A proline flanked by cysteines, at the start of a helix, marked the binding site on this target, an archaeal DUF59 domain-containing protein. The binder was a 91-residue minibinder. All structures and effects described here came from computation, and none was measured in an experiment.

Target sequence: MSTRSYAKLQRQVAEVFANWQDPHGRGSLNENGDLKGIEISESGQIRMAINPAHPHCPCCLIDFRDLRTTLLKNKRINSVEINIIGIPANNRWANAINE

Starting binder: GNFKNLEFDSEEEIEELIKILKEIFREFRKAKSKEEKREILKEKRKKHKLLLSSKLLMVSLEIFIDYGEPSFGEEFAENFRKFLYKRFRQQ

A model of the two together, with the target as the first chain:
């Protein structure tokens, strides 16, 4: 995509994260420390790493799937991959979220 | 509602699901093995096919069997109720 479109995409994603409140009241993704890394490509691919604070909570699993779904509503985003780190069963979490 | 996607037509549907979850966690506390917990979940899934149709919820319960402390099930059920009411009111 163009340089201007890419800069706009980056700002739109940052706005989503700034407003994405934790289900357990620990603040936004920008504040709560769960988001450990993100890569946004110029082709509209997003890859992120999340370390969930509540490794056994259905709320968090569903909330991360909702985050992925919300990001994919943006026409400039072609794919979103959420990798789960730092907890047991991380691959089962990621498979359920990215399906 | 569309329970597969955790979408509800009323708060009563949410309460029905939460009641089932609380029953599951009560039975998990009495269970003597992970295998017994899996059988409990299998029976509940069969009995409540529609309300327990969310894959995400089932994955979370399976992870809870393997790694969770049974005594925390009631807390998870109450937190999940609050989460579902929030989603319901925003849809």
């Amino acid at each position: 995509m163009s340089t201007r479109s890419y800069a706009k995409l980056q700002r739109q994603v940052a706005e989503v994260f700034a407003n994405w409140q934790d289900p357990h009241g620990r603040g936004s993704l920008n504040e709560n420390g769960d988001l450990k890394g993100i890569e946004i490509s110029e082709s509209g691919q997003i890859r992120m790493a999340i370390n969930p604070a509540h490794p056994h909570c259905p709320c968090c699993l569903i909330d991360f799937r909702d985050l992925r779904t919300t990001l994919l509503k943006n026409k400039r985003i072609n794919s979103v991959e959420i990798n789960i780190i730092g907890i047991p069963a991380n691959n089962r979490w990621a498979n359920a979220i990215n399906e | 509602g569309n329970f597969k996607n955790l979408e509800f037509d009323s708060e009563e549907e949410i309460e029905e699901l939460i009641k089932i979850l609380k029953e599951i966690f009560r039975e998990f506390r009495k269970a003597k093995s992970k295998e017994e917990k899996r059988e409990i979940l299998k029976e509940k899934r069969k009995k409540h096919k529609l309300l327990l149709s969310s894959k995400l919820l089932m994955v979370s319960l399976e992870i809870f069997i393997d790694y969770g402390e049974p005594s925390f099930g009631e807390e998870f059920a109450e937190n999940f109720r609050k989460f579902l009411y929030k989603r319901f009111r925003q849809q």

The binder met the target mainly through helices 3 and 4, covering the target's Pro58, Leu61 and Ile62 and forming salt bridges to its Asp66, Arg92 and Glu99. Each variant was built on the reference, the best design so far, and compared with it. Edited residues are always the binder's.

The first variant put arginine in place of Lys55, methionine in place of Leu56, isoleucine in place of Leu57 and asparagine in place of Phe80. On the target, Lys55 had paired with Glu99, Leu56 had covered the patch around Leu61, Leu57 had grazed Pro58, and Phe80 had rested on Pro58, Cys59 and Ile62. Predicted affinity was lower. Arg55 and Met56 preserved their predecessors' contacts, while Asn80 hydrogen-bonded to the target's Cys59 backbone but left Ile62. Lost nonpolar cover was a plausible cause, though not an isolated one.

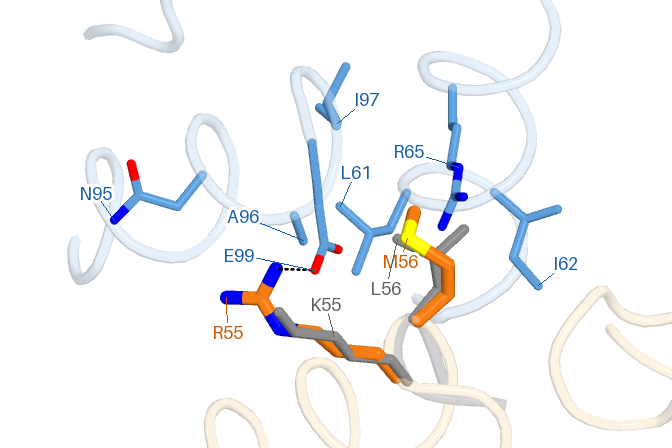
Methionine in place of Leu56 and arginine in place of Lys55 near the target's Leu61, Ile62 and Glu99, with old side chains gray, new ones orange and target residues blue. Each close-up shows one of several predicted models, with close polar atoms joined by dashes; the text counts only contacts that most of the models share.

Glutamate went in place of Phe72, a helix 4 residue with no steady target contact. This variant came out ahead in the prediction and became the reference. Glu72 hydrogen-bonded to the target's His56, suggesting that a polar side chain suited this spot better than a phenyl ring.

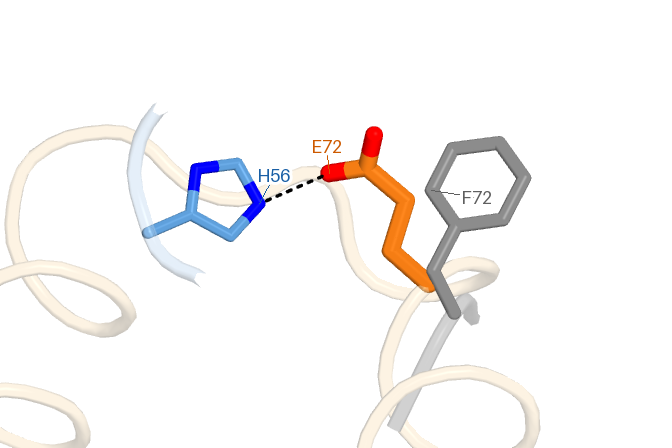
Glutamate in place of Phe72, beside the target's His56.

Next came leucine in place of both Phe64 and Asn79, with lysine in place of Phe80. The old residues had respectively grazed the target's His56, lain against His24, and covered Pro58 and Ile62. The variant was expected to be a much weaker binder. The pose shifted, and although Leu64 settled against the target's His56, Lys80 only brushed Cys59. A charge facing that nonpolar surface may have been costly.

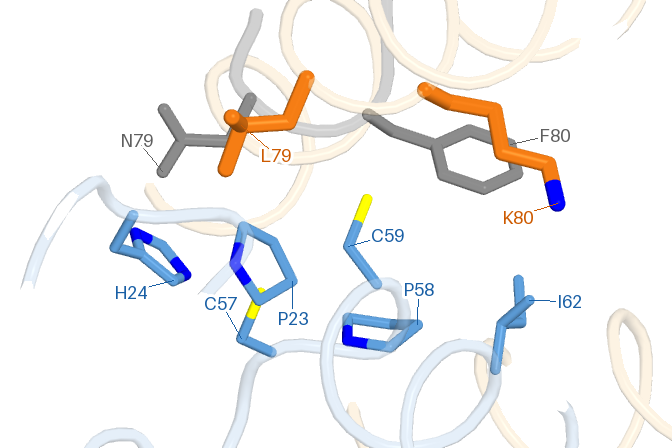
Lysine in place of Phe80 and leucine in place of Asn79, near the target's His24, Pro58, Cys59 and Ile62.

Tryptophan was tried in place of Phe76, which lay against the target's Pro58. Predicted affinity was essentially unchanged, and the reference stayed. The indole kept that contact and hydrogen-bonded to the target's His56 backbone, showing that an added bond need not improve a prediction.

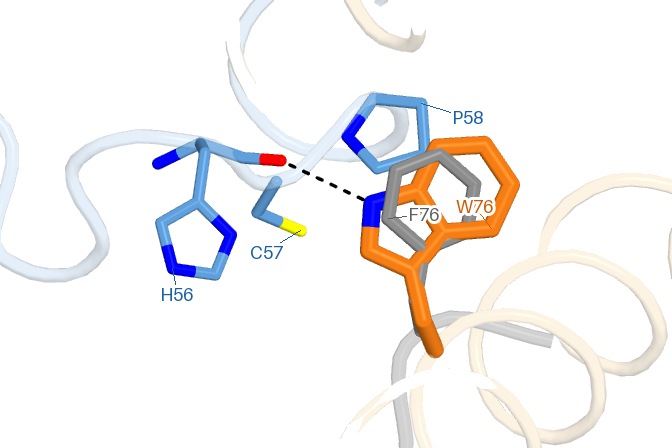
Tryptophan in place of Phe76, by the target's His56 and Pro58.

Another variant had lysine in place of Glu35, alanine in place of Ser60 and isoleucine in place of Ala77. Only Ser60, on helix 3, had steadily touched the target, resting on Pro58 and bonding to the His56 backbone. The combination came out behind in the prediction. Ala60 kept the packing without the bond, and the other new residues made no steady contact. The contacts could not establish which edit was responsible.

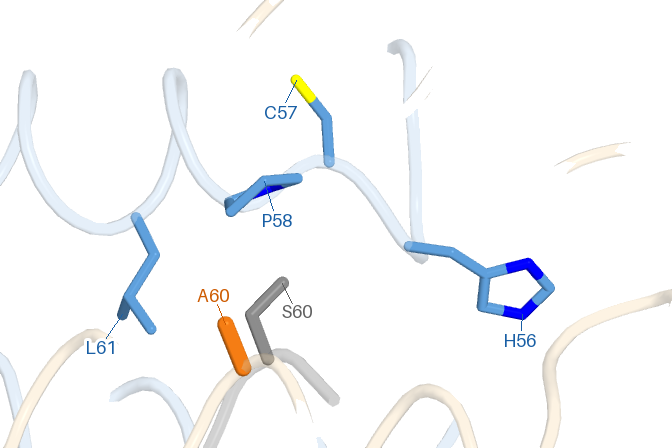
Alanine in place of Ser60, near the target's His56 and Pro58.

Tyrosine in place of Leu57, threonine in place of Phe64, lysine in place of Glu72 and tryptophan in place of Phe76 were tested together. Leu57 and Phe76 had met the target's Pro58, while Phe64 had brushed His56 and Glu72 had bonded to it. A weaker binder was predicted. Thr64 and Lys72 had no steady partner, and Trp76 only skimmed the target's His56 and Cys57, so a generally looser hold on that loop was the likely cause.

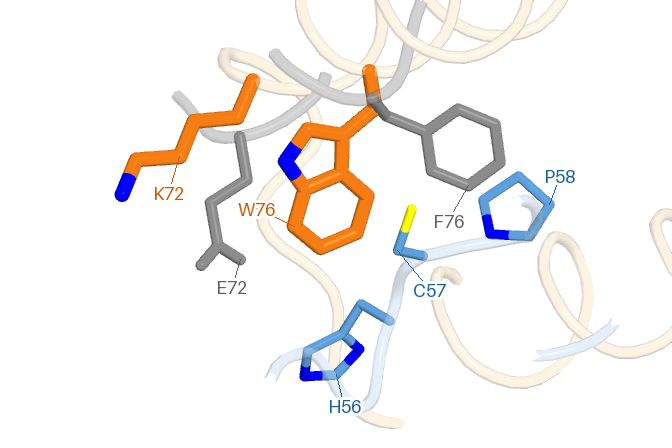
Tryptophan in place of Phe76 and lysine in place of Glu72, near the target's His56, Cys57 and Pro58.

Asparagine in place of Ser60 changed only the residue that touched the target's Pro58 and His56 backbone. Predicted affinity fell. Asn60 still met the proline but bonded to the target's Cys57 backbone instead. The position probably had little room for a larger polar group.

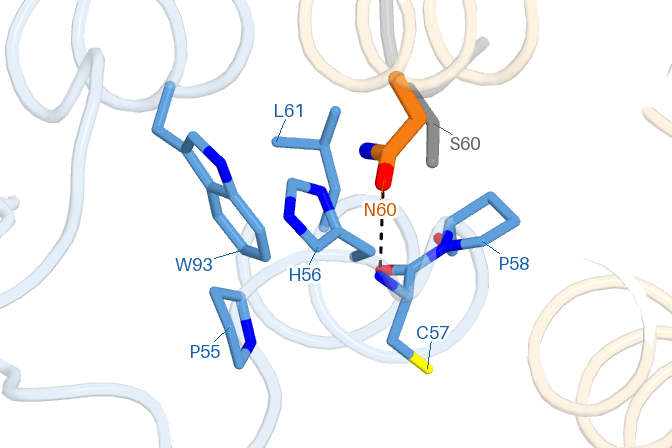
Asparagine in place of Ser60, by the target's His56, Cys57 and Pro58.

Asparagine was put in place of His48, a loop residue without steady target contact. The prediction was about level, and the edit was not kept. Asn48 likewise stayed clear of the target.

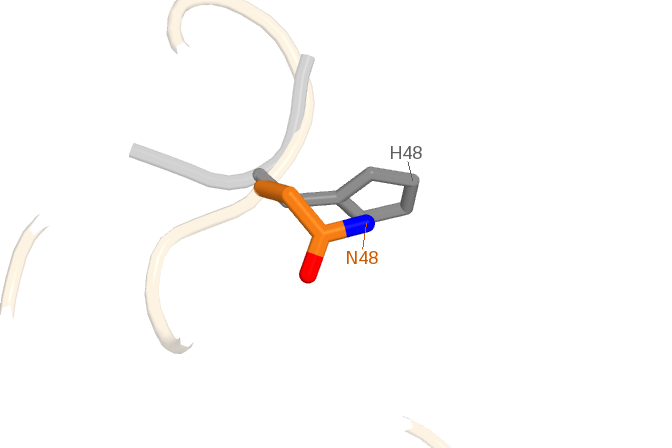
Asparagine in place of His48, with no target residue close enough to draw.

The next variant carried phenylalanine in place of Leu57, aspartate in place of Ser60, glutamine in place of Glu62 and lysine in place of Arg87. On the target, Leu57 had grazed Pro58, Ser60 had met Pro58 and His56, Glu62 had brushed Arg92, and Arg87 had paired with Asp66. It came out far behind in the prediction. Lys87 kept the salt bridge and Gln62 bonded to the target's Arg92, but Asp60 lay against its Pro58 and Leu61. Burying a carboxylate there may have outweighed the rest.

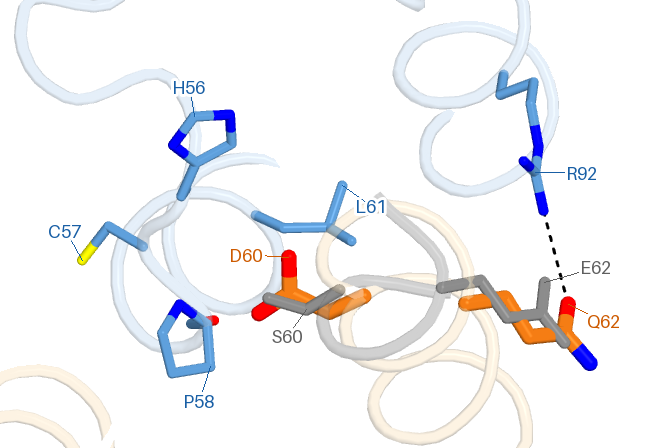
Aspartate in place of Ser60 and glutamine in place of Glu62, near the target's Pro58, Leu61 and Arg92.

Threonine in place of Ile63 was combined with tryptophan in place of Phe76 and isoleucine in place of Ala77. Ile63, on helix 3, had leaned on the target's Ala89 and Arg92, Phe76 had met Pro58, and Ala77 had no steady contact. Predicted affinity was much higher, and all three edits entered the reference. Thr63 fitted against the target's His56 and Ala89 and hydrogen-bonded to Trp93, while Trp76 again bonded to the His56 backbone. Since Trp76 alone had been neutral and Ile77 made no steady contact, Thr63 was the likeliest contributor, though it was never tested alone.

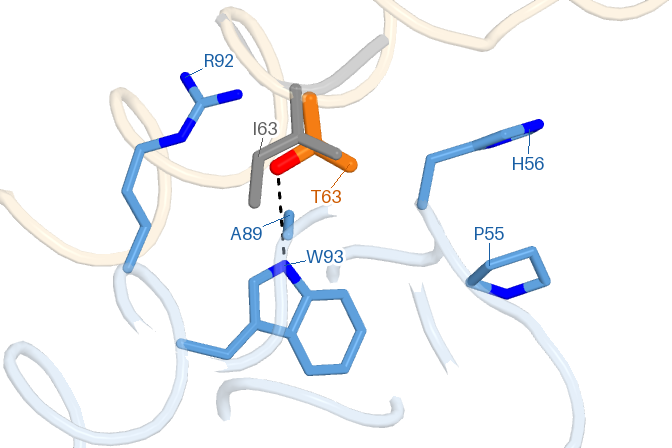
Threonine in place of Ile63, among the target's His56, Ala89, Arg92 and Trp93.

Lysine then went in place of Val59, serine in place of Glu62, tyrosine in place of Asn79 and histidine in place of Phe80. Val59 had contacted the target's Leu61 and Arg92, Glu62 had brushed Arg92, Asn79 had met His24, and Phe80 had covered Pro58 and Ile62. This was expected to be a far weaker binder. No reliable binding arrangement emerged, so new contacts could not be read. Polar replacements for the nonpolar Val59 and Phe80 were reasonable suspects.

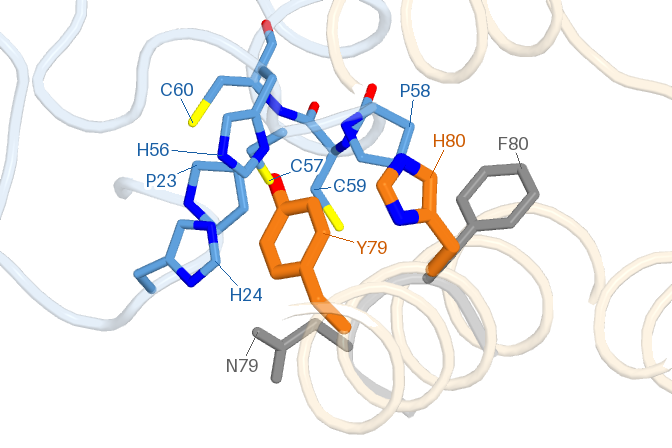
Tyrosine in place of Asn79 and histidine in place of Phe80, laid onto the earlier design's pose near the target's His24, Pro58 and Cys59.

Aspartate in place of both Val59 and Glu72 accompanied phenylalanine in place of Arg87. On the target, Val59 had touched Leu61 and Arg92, Glu72 had bonded to His56, and Arg87 had lain on Ile62 while pairing with Asp66. Predicted affinity dropped sharply. The binder could not be placed with confidence, perhaps because a charge had entered a nonpolar contact as a salt bridge was removed.

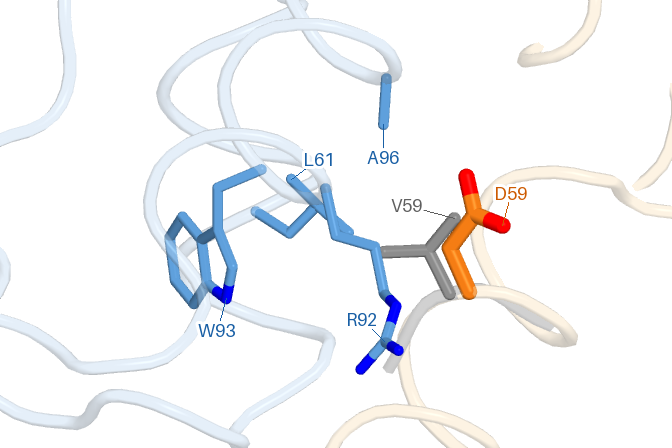
Aspartate in place of Val59, with the target's Leu61, Arg92, Trp93 and Ala96.

A further variant had glutamate in place of Arg26, alanine in place of Ser60, tryptophan in place of Tyr67 and methionine in place of Phe80. Arg26 had no steady partner, Ser60 had met the target's His56 and Pro58, Tyr67 had rested on Pro88 and Ala89, and Phe80 on Pro58 and Ile62. It was expected to be a stronger binder and became the reference. Trp67 kept the tyrosine's contacts and also reached the target's Arg92 and His56, bonding to the latter through its own backbone. That broader reach may have helped. Met80 preserved the nonpolar cover, and Ala60 showed that the serine's bond was dispensable in this setting.

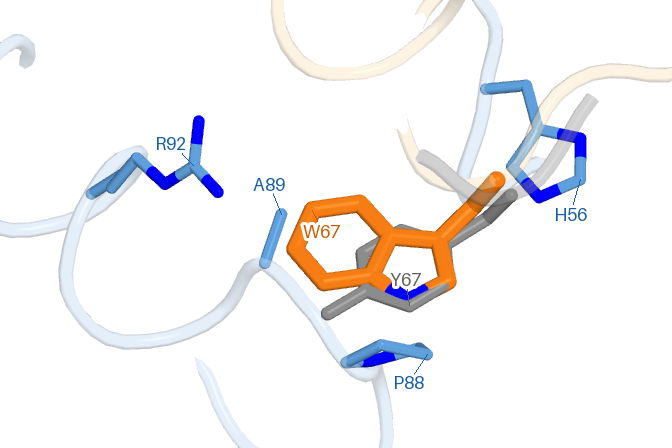
Tryptophan in place of Tyr67, against the target's His56, Pro88, Ala89 and Arg92.

Asparagine in place of Lys55, glutamine in place of Leu56, leucine in place of Val59 and histidine in place of Arg87 followed. Lys55 and Arg87 had paired with the target's Glu99 and Asp66, while Leu56 and Val59 had covered its Leu61 and Ala96. The prediction put this variant far behind. It yielded no trustworthy pose, possibly because both salt-bridging residues were gone and a nonpolar contact had turned polar.

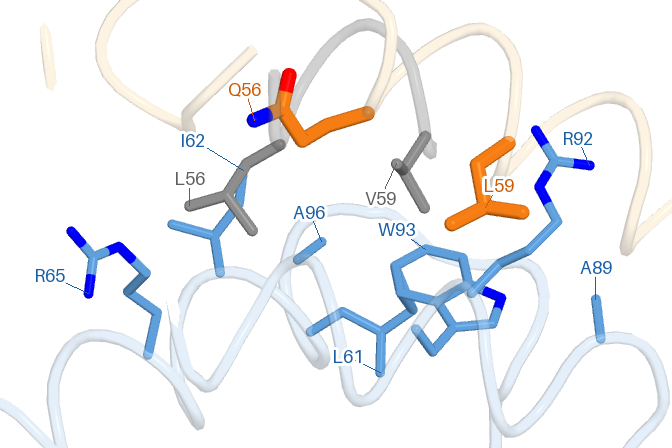
Glutamine in place of Leu56 and leucine in place of Val59, with the target's Leu61, Arg65, Arg92 and Ala96.

Glutamate was tested in place of Ala60, which rested on the target's Pro58. Predicted affinity was far lower. Glu60 reached the target's Leu61 and Ile62 and bonded to their backbone, but Trp67 lost its hold on His56. As the asparagine and aspartate variants had suggested, this position seemed too tight for a larger polar side chain.

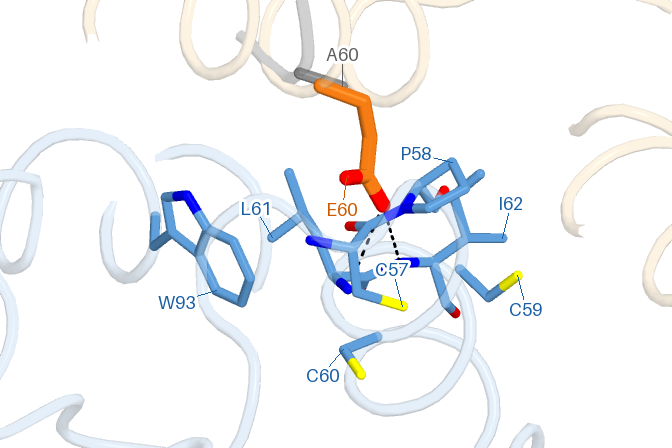
Glutamate in place of Ala60, near the target's Pro58, Leu61 and Ile62.

Tyrosine went in place of both Leu56 and Thr63, glutamine in place of Val59 and isoleucine in place of Met80. Leu56 and Val59 had covered the target's Leu61 and Ala96, Thr63 had bonded to Trp93, and Met80 had met Pro58 and Ile62. A much weaker binder was expected. Tyr63 and Gln59 found backbone partners on the target, but the Trp93 bond disappeared, as did the bonds from Trp67 and Glu72 to His56. The bulky Tyr63 may have crowded that loop.

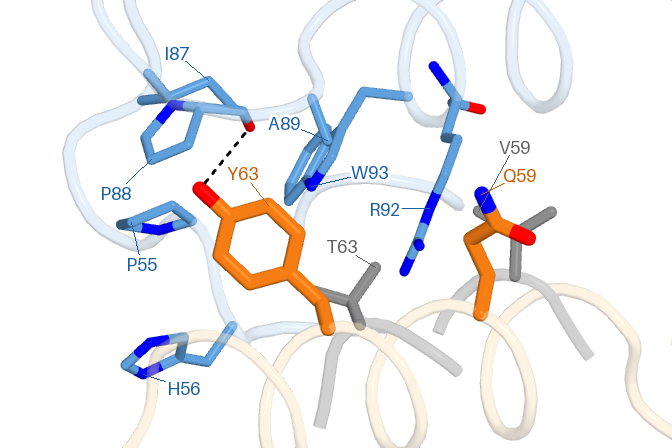
Tyrosine in place of Thr63 and glutamine in place of Val59, near the target's His56, Pro88, Arg92 and Trp93.

Serine was put in place of Lys4, a loop residue with no steady target contact. Predicted affinity held about steady, and the reference remained. Ser4 also lay outside the interface.

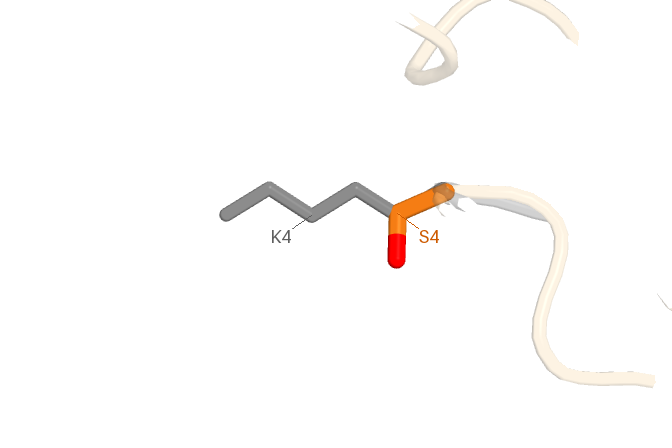
Serine in place of Lys4, with no target residue near enough to draw.

Glutamine was tried in place of Glu72, which bonded to the target's His56. It came out about even in the prediction and was not adopted. Gln72 only brushed the histidine, so the earlier gain here may have owed more to replacing phenylalanine with a suitable polar residue than to that particular bond.

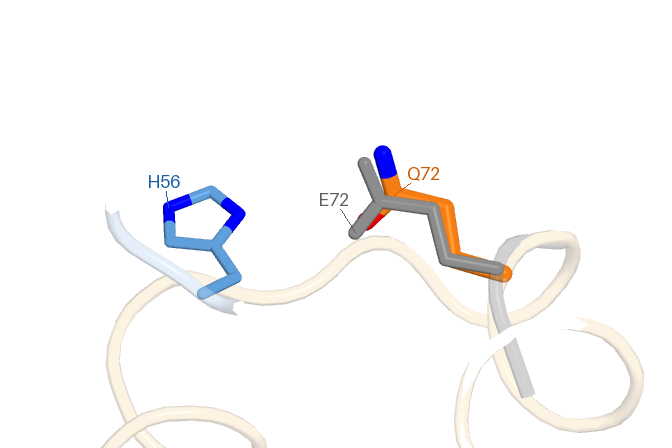
Glutamine in place of Glu72, beside the target's His56.

The best design carried Glu26, Ala60, Thr63, Trp67, Glu72, Trp76, Ile77 and Met80. Its modelled interface was confident, and its predicted affinity was far higher than that of the start.

Final binder: GNFKNLEFDSEEEIEELIKILKEIFEEFRKAKSKEEKREILKEKRKKHKLLLSSKLLMVALETFIDWGEPSEGEEWIENMRKFLYKRFRQQ

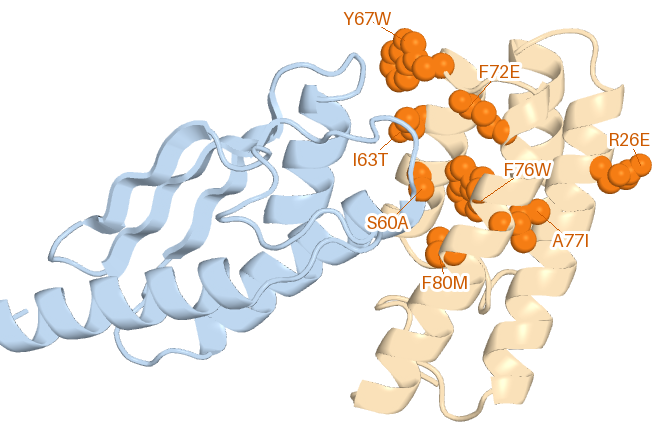
The whole final complex, with the target pale blue, the binder pale orange and side chains that differ from the start as orange spheres.

The predictions favored nonpolar cover over the target's Pro58, Leu61, Ile62 and Ala96, supplied by the binder's Leu56, Val59, Met80 and Phe83, with phenylalanine or tryptophan at binder position 76 and a small alanine or serine at 60. Around the target's His56, they favored threonine at 63 reaching the target's Trp93, tryptophan at 67, and glutamate or glutamine at 72. The best design also held salt bridges from Lys55 to the target's Glu99, from Arg87 to its Asp66, and from the binder's Glu62 and Asp66 to its Arg92.

The clearest thing to avoid was a larger polar or acidic side chain at binder position 60. Variants with polar residues at 56, 59 or 80, a bulky ring at 63, or no firm positive charge at 87 were also disfavored, although those edits always came with others. New hydrogen bonds did not rescue variants that disturbed the modelled fit around the target's His56 and Pro58.